Engineer: The target is a nucleotidyltransferase from Candidatus Shapirobacteria: MYNGDRKVSKKDLIIAKEYLLWLKKNGVRFNKGYIFGSRAKGTARKDSDLDICIVSDDFGKDLHDQRVELMNLSMKISDIIEPHPMTTVDFNDKYNTLAYEVKKWGVVV

The starting minibinder is: NREEIYKSFRREFKSVRREIKKSGDVDKARGLLEKLEKNYAATRDPYKEFFKNLEELIEEIAEKEKKQ

Co-folded model of the target and the binder:
Amino acid sequence: MYNGDRKVSKKDLIIAKEYLLWLKKNGVRFNKGYIFGSRAKGTARKDSDLDICIVSDDFGKDLHDQRVELMNLSMKISDIIEPHPMTTVDFNDKYNTLAYEVKKWGVVV
Amino acid sequence: NREEIYKSFRREFKSVRREIKKSGDVDKARGLLEKLEKNYAATRDPYKEFFKNLEELIEEIAEKEKKQ
């Protein structure tokens, strides 16, 4: 289980796993989830968000409603979660800066 | 602009939620919730689950106070 991203704490990984299971329980279908951002880079502070990218073929082009739903669902798990829904198309777009960040630093949950 | 409203609401929601958890005071917490609801009354429908979540948090605090 080595991937060079050892900066993500076990606590953050547990929170992210619980969140993704909760999403599945609530009917959110997705391909993969990634922890990214400062907590994946090892630069996080105590009050930093836990940035989680959720990649799905089922998300529409207008991700606003999806982001609101994902944020609502996070409240049962942890108030530090910041969800970032992304379509598979956007995730594979080499000009998408968020996708680049996730591919470079992200930790698969 | 839905995206700007979301960013503003998210910031205020997280701040209010954090304050409610710190205070442990039901009356203060209800005041914070009411202020947030008032500030976002025109766009409340897409965020109704956020407000329900805060109401549930306040109920949890109220139950804890009654057990003491």

Analyst: Every structure here is computed rather than measured, as is every gain, loss or lack of change.

Engineer: The first step mutates the binder with Arg10His and Phe50Gln. Arg10, in helix 1, forms salt bridges with the target's Asp49 and Glu82 and touches its Met71. Phe50, in helix 3, rests on target Val68, Met71 and Asn72. What happens?

Analyst: The variant ranks lower, with no reliable pose. Histidine is shorter and mostly uncharged, and glutamine is polar, so both charge pairing and hydrophobic packing may suffer.

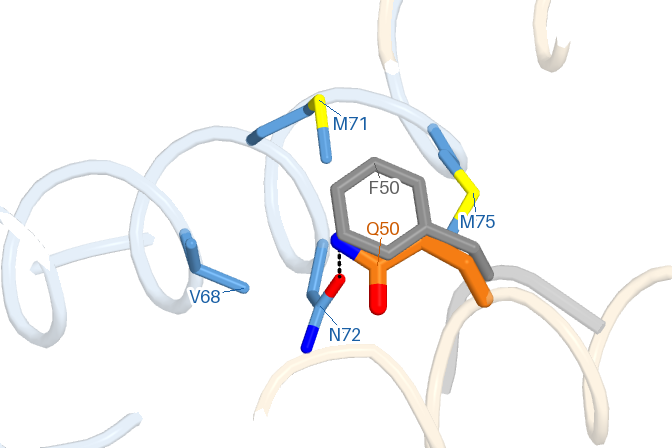
Phe50Gln beside target Val68, Met71, Asn72 and Met75, with the old side chain gray, the new one orange and target residues blue. These views use one predicted model apiece and draw its polar contacts as dashes; only those that persist from model to model count as bonds in the text.

Engineer: What about Pro46Ile and Glu56Met in helix 3? Pro46 only grazes the target's Val68 and Asn72, and Glu56 has no lasting contact.

Analyst: That ranks lower, and the binder's placement is uncertain. Such sparse original contacts don't explain why.

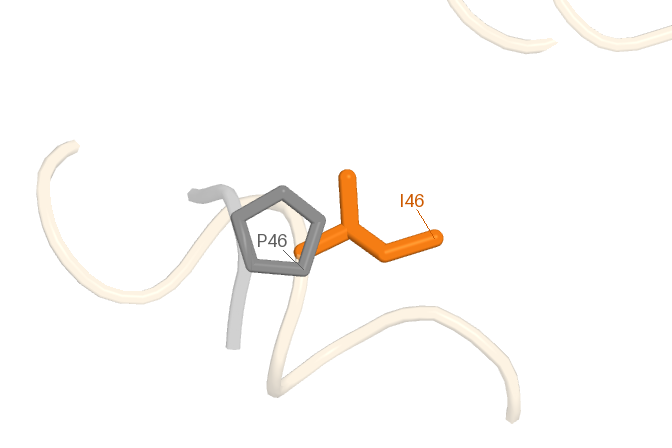
Pro46Ile, with no target residue near enough to draw.

Engineer: Next come Arg2His and Tyr47Trp. In helix 1, Arg2 pairs with target Asp62 and leans on His64. In helix 3, Tyr47 touches target Val68.

Analyst: The result ranks lower, without a dependable pose. Histidine probably gives up the salt bridge, and tryptophan may be too bulky.

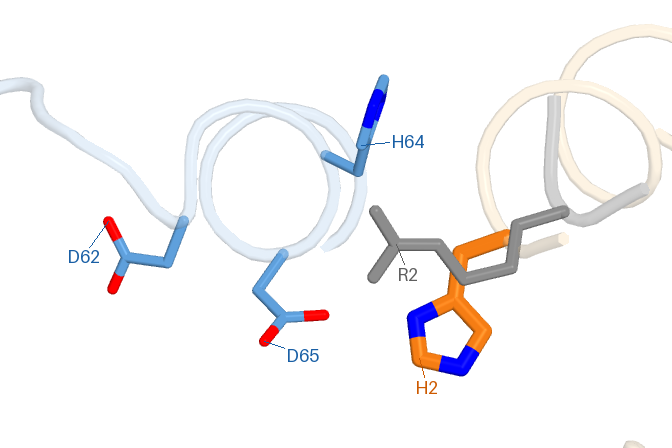
Arg2His near target Asp62, His64 and Asp65.

Engineer: And Lys14Gln with Glu56Gln? Lys14, in helix 1, bridges to the target's Asp49 and lies against its Met71, while Glu56 is free.

Analyst: This pair ranks lower, with no clear docking position. Losing a positive charge beside an acidic patch is a plausible cause, though neither mutation is tested alone.

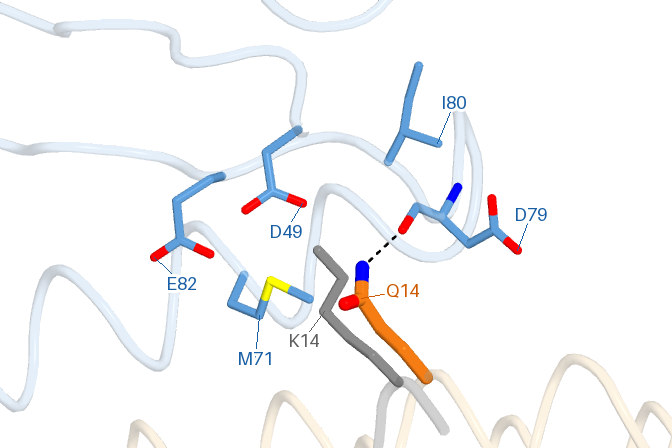
Lys14Gln near target Asp49, Met71, Asp79 and Glu82.

Engineer: How do Tyr6Val and Phe50Asn fare? Tyr6, in helix 1, covers target His64, Arg67 and Val68, and Phe50 covers the neighboring Val68, Met71 and Asn72.

Analyst: They rank far lower, and no pose is trustworthy. Replacing both rings with small side chains likely hollows out the packing against the target's helix.

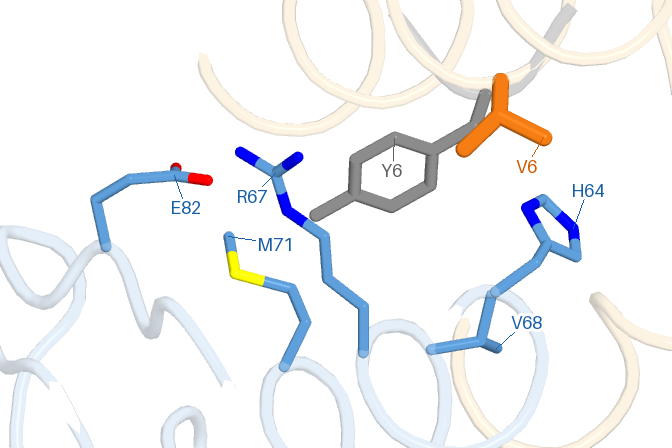
Tyr6Val, laid onto the earlier design's pose, near target His64, Arg67, Val68 and Met71.

Engineer: Take Arg17Val with Phe50Glu. Arg17, in helix 1, touches target Met75 and pairs with Asp79. Phe50 sits on the patch around target Met71.

Analyst: The design ranks lower and has no settled pose. Valine cannot form a salt bridge, and glutamate presumably pays a price for burying its charge on a largely nonpolar surface.

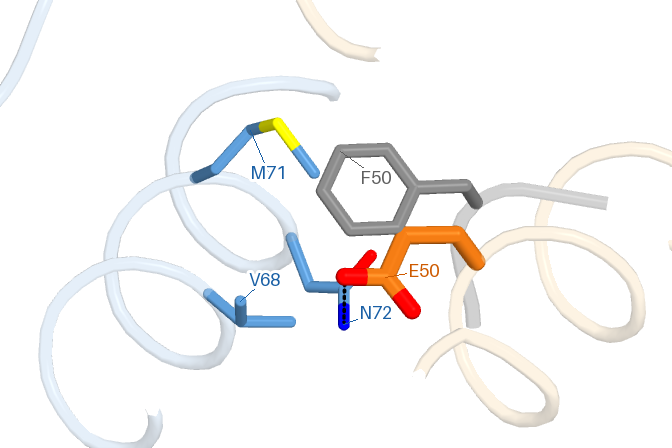
Phe50Glu beside target Val68, Met71 and Asn72.

Engineer: What of Tyr47Met and Phe50His? Both original rings touch the target's Val68, and Phe50 also meets its Met71 and Asn72.

Analyst: They rank about the same, so the starting design remains the running best. Met47 contacts target Val68 and Met71, while His50 lies on Met71, Asn72 and Met75 and hydrogen-bonds to Asn72. Keeping a flat ring at 50 may preserve enough packing, perhaps with help from the methionine.

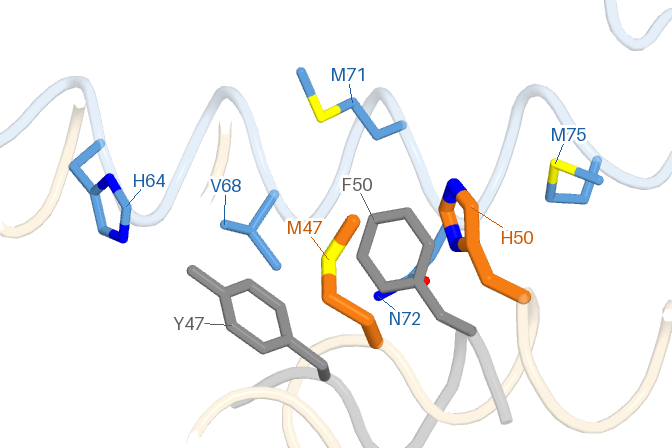
Phe50His and Tyr47Met with target Val68, Met71, Asn72 and Met75.

Engineer: Now Lys14Arg and Glu49Asp. Lys14 meets target Asp49 and Met71, and the binder's Glu49, in helix 3, rests on target Asn72.

Analyst: The ranking is essentially unchanged, and neither is kept. Arg14 retains lysine's contacts and adds hydrogen bonds to the target backbone at Asp79 and Ile81, while the shorter aspartate hardly reaches Asn72. Either positive residue seems acceptable at 14.

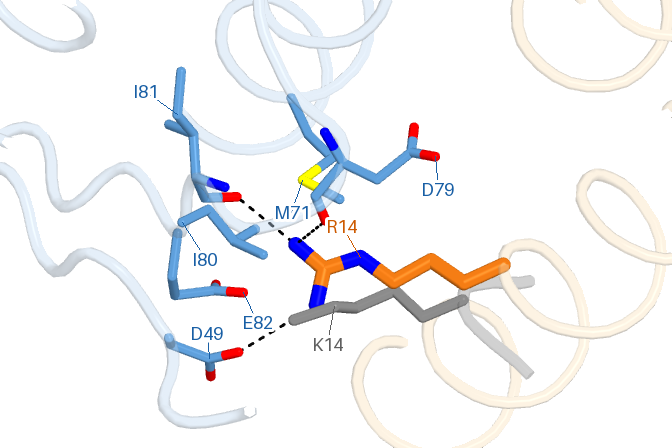
Lys14Arg among target Asp49, Met71, Asp79, Ile81 and Glu82.

Engineer: Consider Glu3Lys with Tyr47Val. Glu3, in helix 1, hydrogen-bonds to target His64 and pairs with Arg67. Tyr47 leans on target Val68.

Analyst: That ranks lower, with the pose left in doubt. Lysine would face the positive Arg67, so repulsion is a likely factor, and valine may offer too little surface.

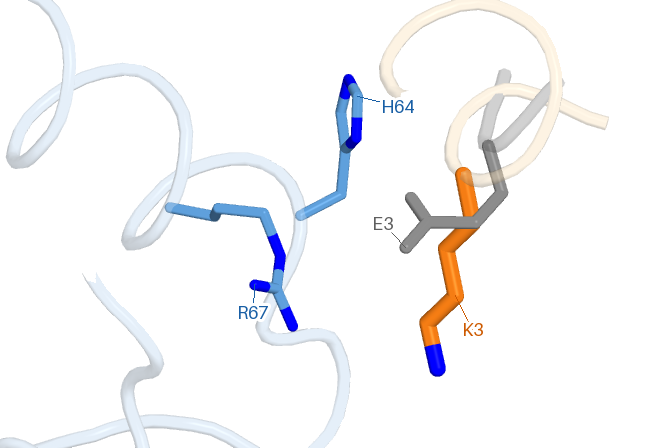
Glu3Lys near target His64 and Arg67.

Engineer: Then Tyr6Phe and Asn53Phe? Tyr6 lies over target His64, Arg67 and Val68, and Asn53, in helix 3, touches target Met75.

Analyst: This ranks far higher and becomes the running best, carrying both mutations forward. Phe6 keeps tyrosine's contacts and adds target Met71, while Phe53 rests on Met75. Binder Lys14 also gains a salt bridge to target Glu82, and Arg17 a hydrogen bond to the Asp79 backbone. Nonpolar rings plausibly suit the flexible, greasy methionines better than a hydroxyl or amide does, though the credit can't be divided.

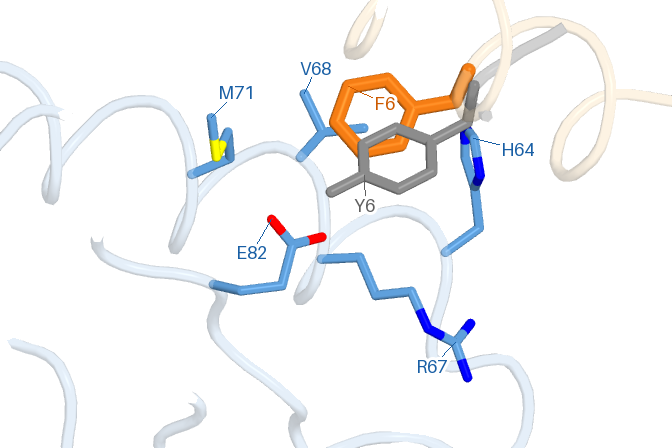
Tyr6Phe with target His64, Arg67, Val68 and Met71.

Engineer: On that design, what do Pro46Glu and Phe50Asp do? Pro46 just brushes target Val68, whereas Phe50 now spans Val68, Met71, Asn72 and Met75.

Analyst: The variant ranks far lower. Glu46 hydrogen-bonds to target His64 and Asn72 and touches Val68, but sits near the like-charged Asp65. Asp50 holds only Met71. Trading a broad ring for a small charged group probably does much of the harm.

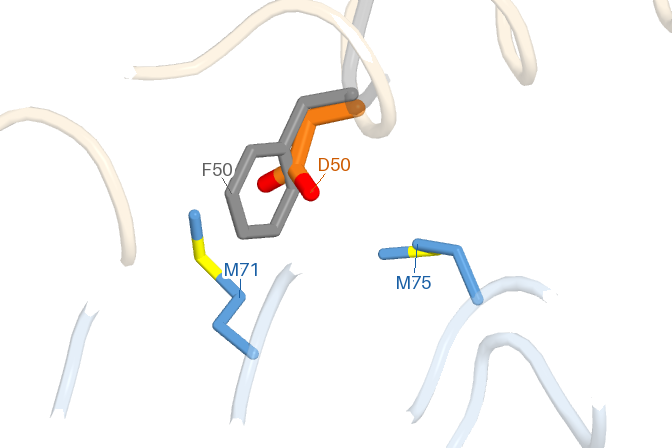
Phe50Asp, with the old binder laid onto the new pose, beside target Met71 and Met75.

Engineer: How about Arg10Phe and Arg17Gln? Arg10 touches target Met71 and pairs with Glu82. Arg17 holds target Asp79 by both side chain and backbone.

Analyst: Together they rank far lower. Phe10 keeps Met71 but loses Glu82, and Gln17 scarcely reaches Asp79, although binder Arg18 picks up that backbone. Extra hydrophobic surface apparently can't replace the lost charge pairing.

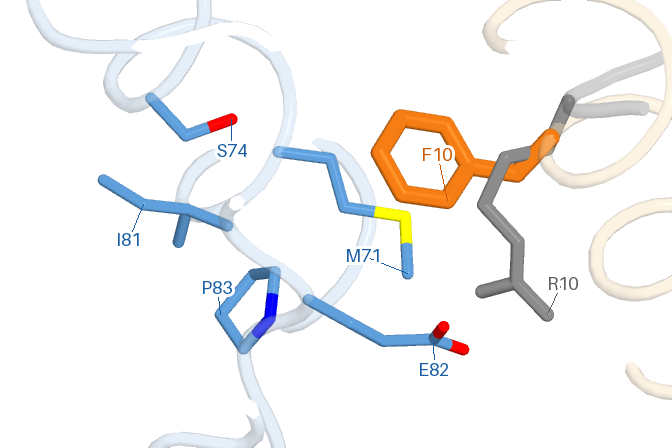
Arg10Phe near target Met71, Ser74, Ile81 and Glu82.

Engineer: Suppose we take Arg2Ala and Arg17Gly. Arg2 engages target Asp62 and His64, and Arg17 engages Asp79.

Analyst: That ranks far lower, with no credible pose. Salt bridges at both ends of the interface would be lost, and glycine may also loosen helix 1.

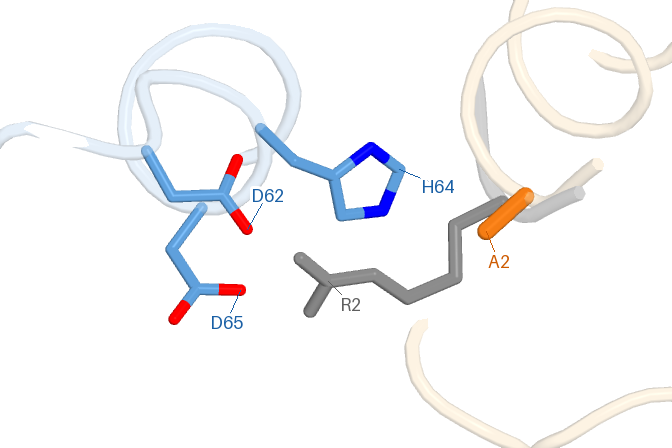
Arg2Ala, laid onto the earlier design's pose, near target Asp62, His64 and Asp65.

Engineer: And Glu3Asp with Phe13Ala? Glu3 bonds to and lies against target His64 and Arg67, close to the like-charged Asp62. Phe13, in helix 1, covers target Met75.

Analyst: These rank far lower. Asp3 keeps the hydrogen bond and salt bridge but loses the packing, and Ala13 makes no stable contact. Uncovering part of Met75 seems a likely cost, though the shorter acid may contribute.

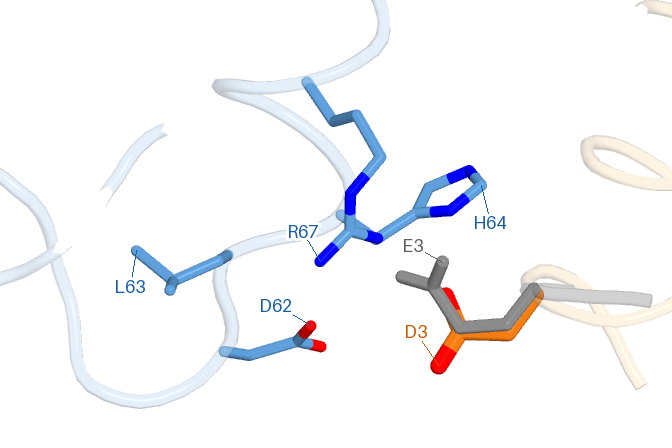
Glu3Asp near target Asp62, His64 and Arg67.

Engineer: Next are Lys7Asp and Arg17Gln, both in helix 1. Lys7 has no regular partner, while Arg17 grips target Asp79.

Analyst: The variant ranks about level with the running best and isn't kept. Asp7 forms a salt bridge with target Arg67, Gln17 hardly touches Asp79, and binder Arg18 again takes up that backbone. The new contacts may offset the loss. Since Arg17Gln is tolerated here, Arg10Phe looks the likelier problem in their earlier pairing.

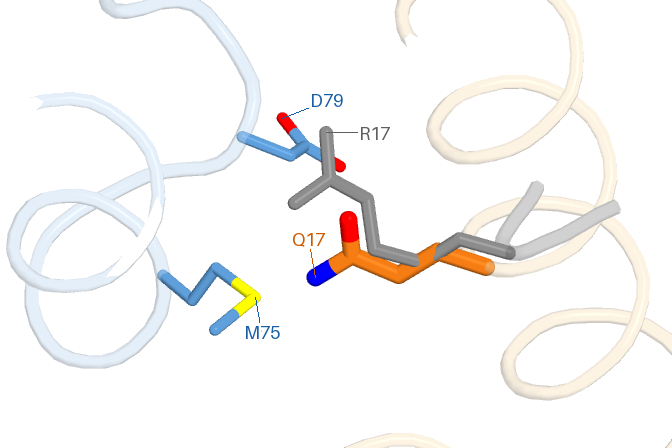
Arg17Gln near target Met75 and Asp79.

Engineer: What about Arg10Lys with Pro46Glu? Arg10 lies on target Met71 and Glu82, pairing with the latter, and Pro46 skims Val68.

Analyst: The pair ranks higher, and both mutations enter the running best. Lys10 keeps Met71 and the Glu82 salt bridge, while Glu46 hydrogen-bonds to target His64 despite nearby Asp65. Binder Lys14 lets go of target Asp49 and Met71. The slimmer lysine or the new hydrogen bond could explain the gain. It also suggests that Phe50Asp drove the earlier drop involving Pro46Glu.

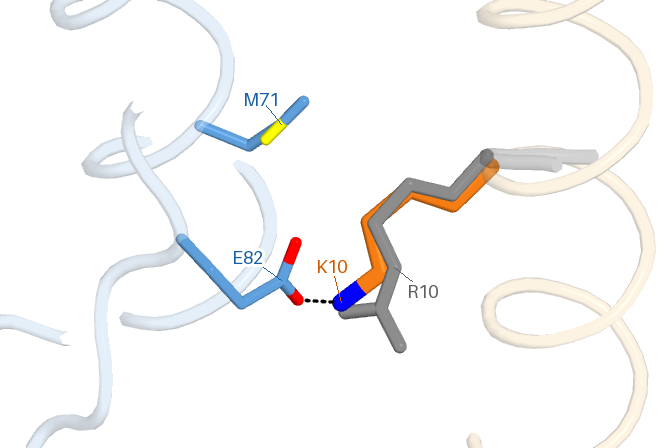
Arg10Lys with target Met71 and Glu82.

Engineer: From there, how do Lys10Arg and Phe53Leu compare? Lys10 meets target Met71 and Glu82, and Phe53 sits on Met75.

Analyst: They rank far lower. Arg10 keeps the same partners, and Leu53 touches target Met75 and Lys76. Elsewhere, salt bridges vanish between binder Arg2 and target Asp65, and between binder Lys14 and target Glu82. Leucine may cover the methionine less well than a ring, but the direct contacts don't explain so large a fall.

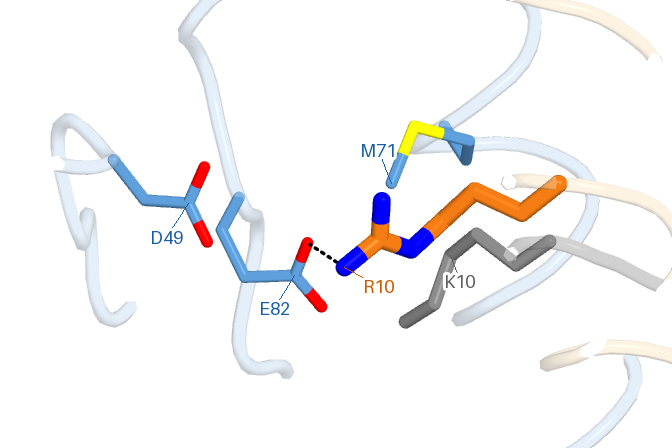
Lys10Arg near target Asp49, Met71 and Glu82.

Engineer: And Lys10Arg with Arg17Val? Lys10 pairs with target Glu82 beside Met71, and Arg17 holds Asp79.

Analyst: This ranks lower. Arg10 retains both partners and binder Lys14 regains target Asp49 and Met71, but Val17 barely reaches Asp79. That lost salt bridge may matter. Both returns to arginine at 10 also accompany a drop, which hints that lysine fits better.

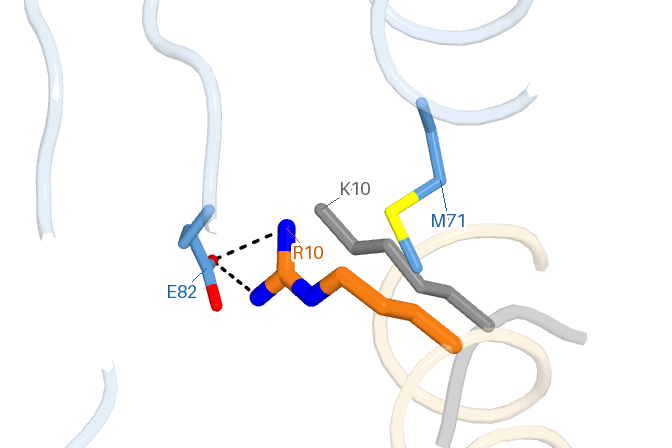
Lys10Arg beside target Met71 and Glu82.

Engineer: Which design is best overall?

Analyst: The one carrying Tyr6Phe, Arg10Lys, Pro46Glu and Asn53Phe. It ranks far higher than the start and has a confidently predicted interface: NREEIFKSFKREFKSVRREIKKSGDVDKARGLLEKLEKNYAATRDEYKEFFKFLEELIEEIAEKEKKQ

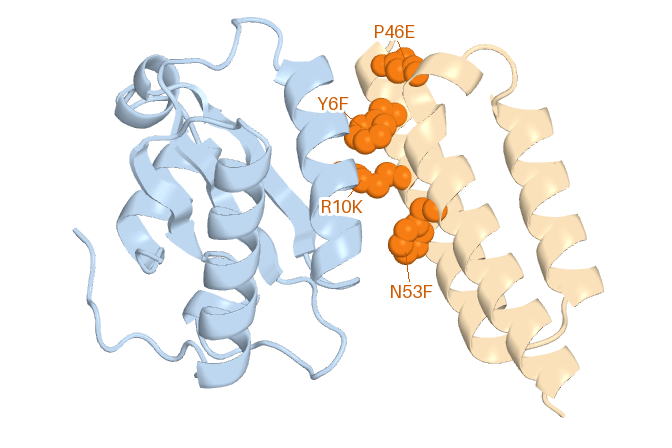
The final complex, with the target pale blue, the binder pale orange and side chains that differ from the start as orange spheres.

Engineer: So what does this target want from a binder?

Analyst: The predictions favor aromatic rings at binder positions 6, 13, 50 and 53, covering the target's helical strip of Val68, Met71 and Met75. Phenylalanine fills all four in the best design, though histidine at 50 is tolerated alongside Met47.

Around that core, they favor matched charges: binder Arg2 for target Asp62 and Asp65, Lys10 and a positive residue at 14 for Glu82, and Arg17 and Lys21 for Asp79. Binder Glu3 suits target Arg67 and His64, and Glu46 also reaches His64.

They disfavor shrinking the rings, putting an acid or amide at 50, reversing the charge at 3, and removing the positive charge at 2, 10 or 14. Losing Arg17 is tolerated only alongside a new salt bridge elsewhere. Because all mutations come in pairs, these preferences for individual positions remain inferences.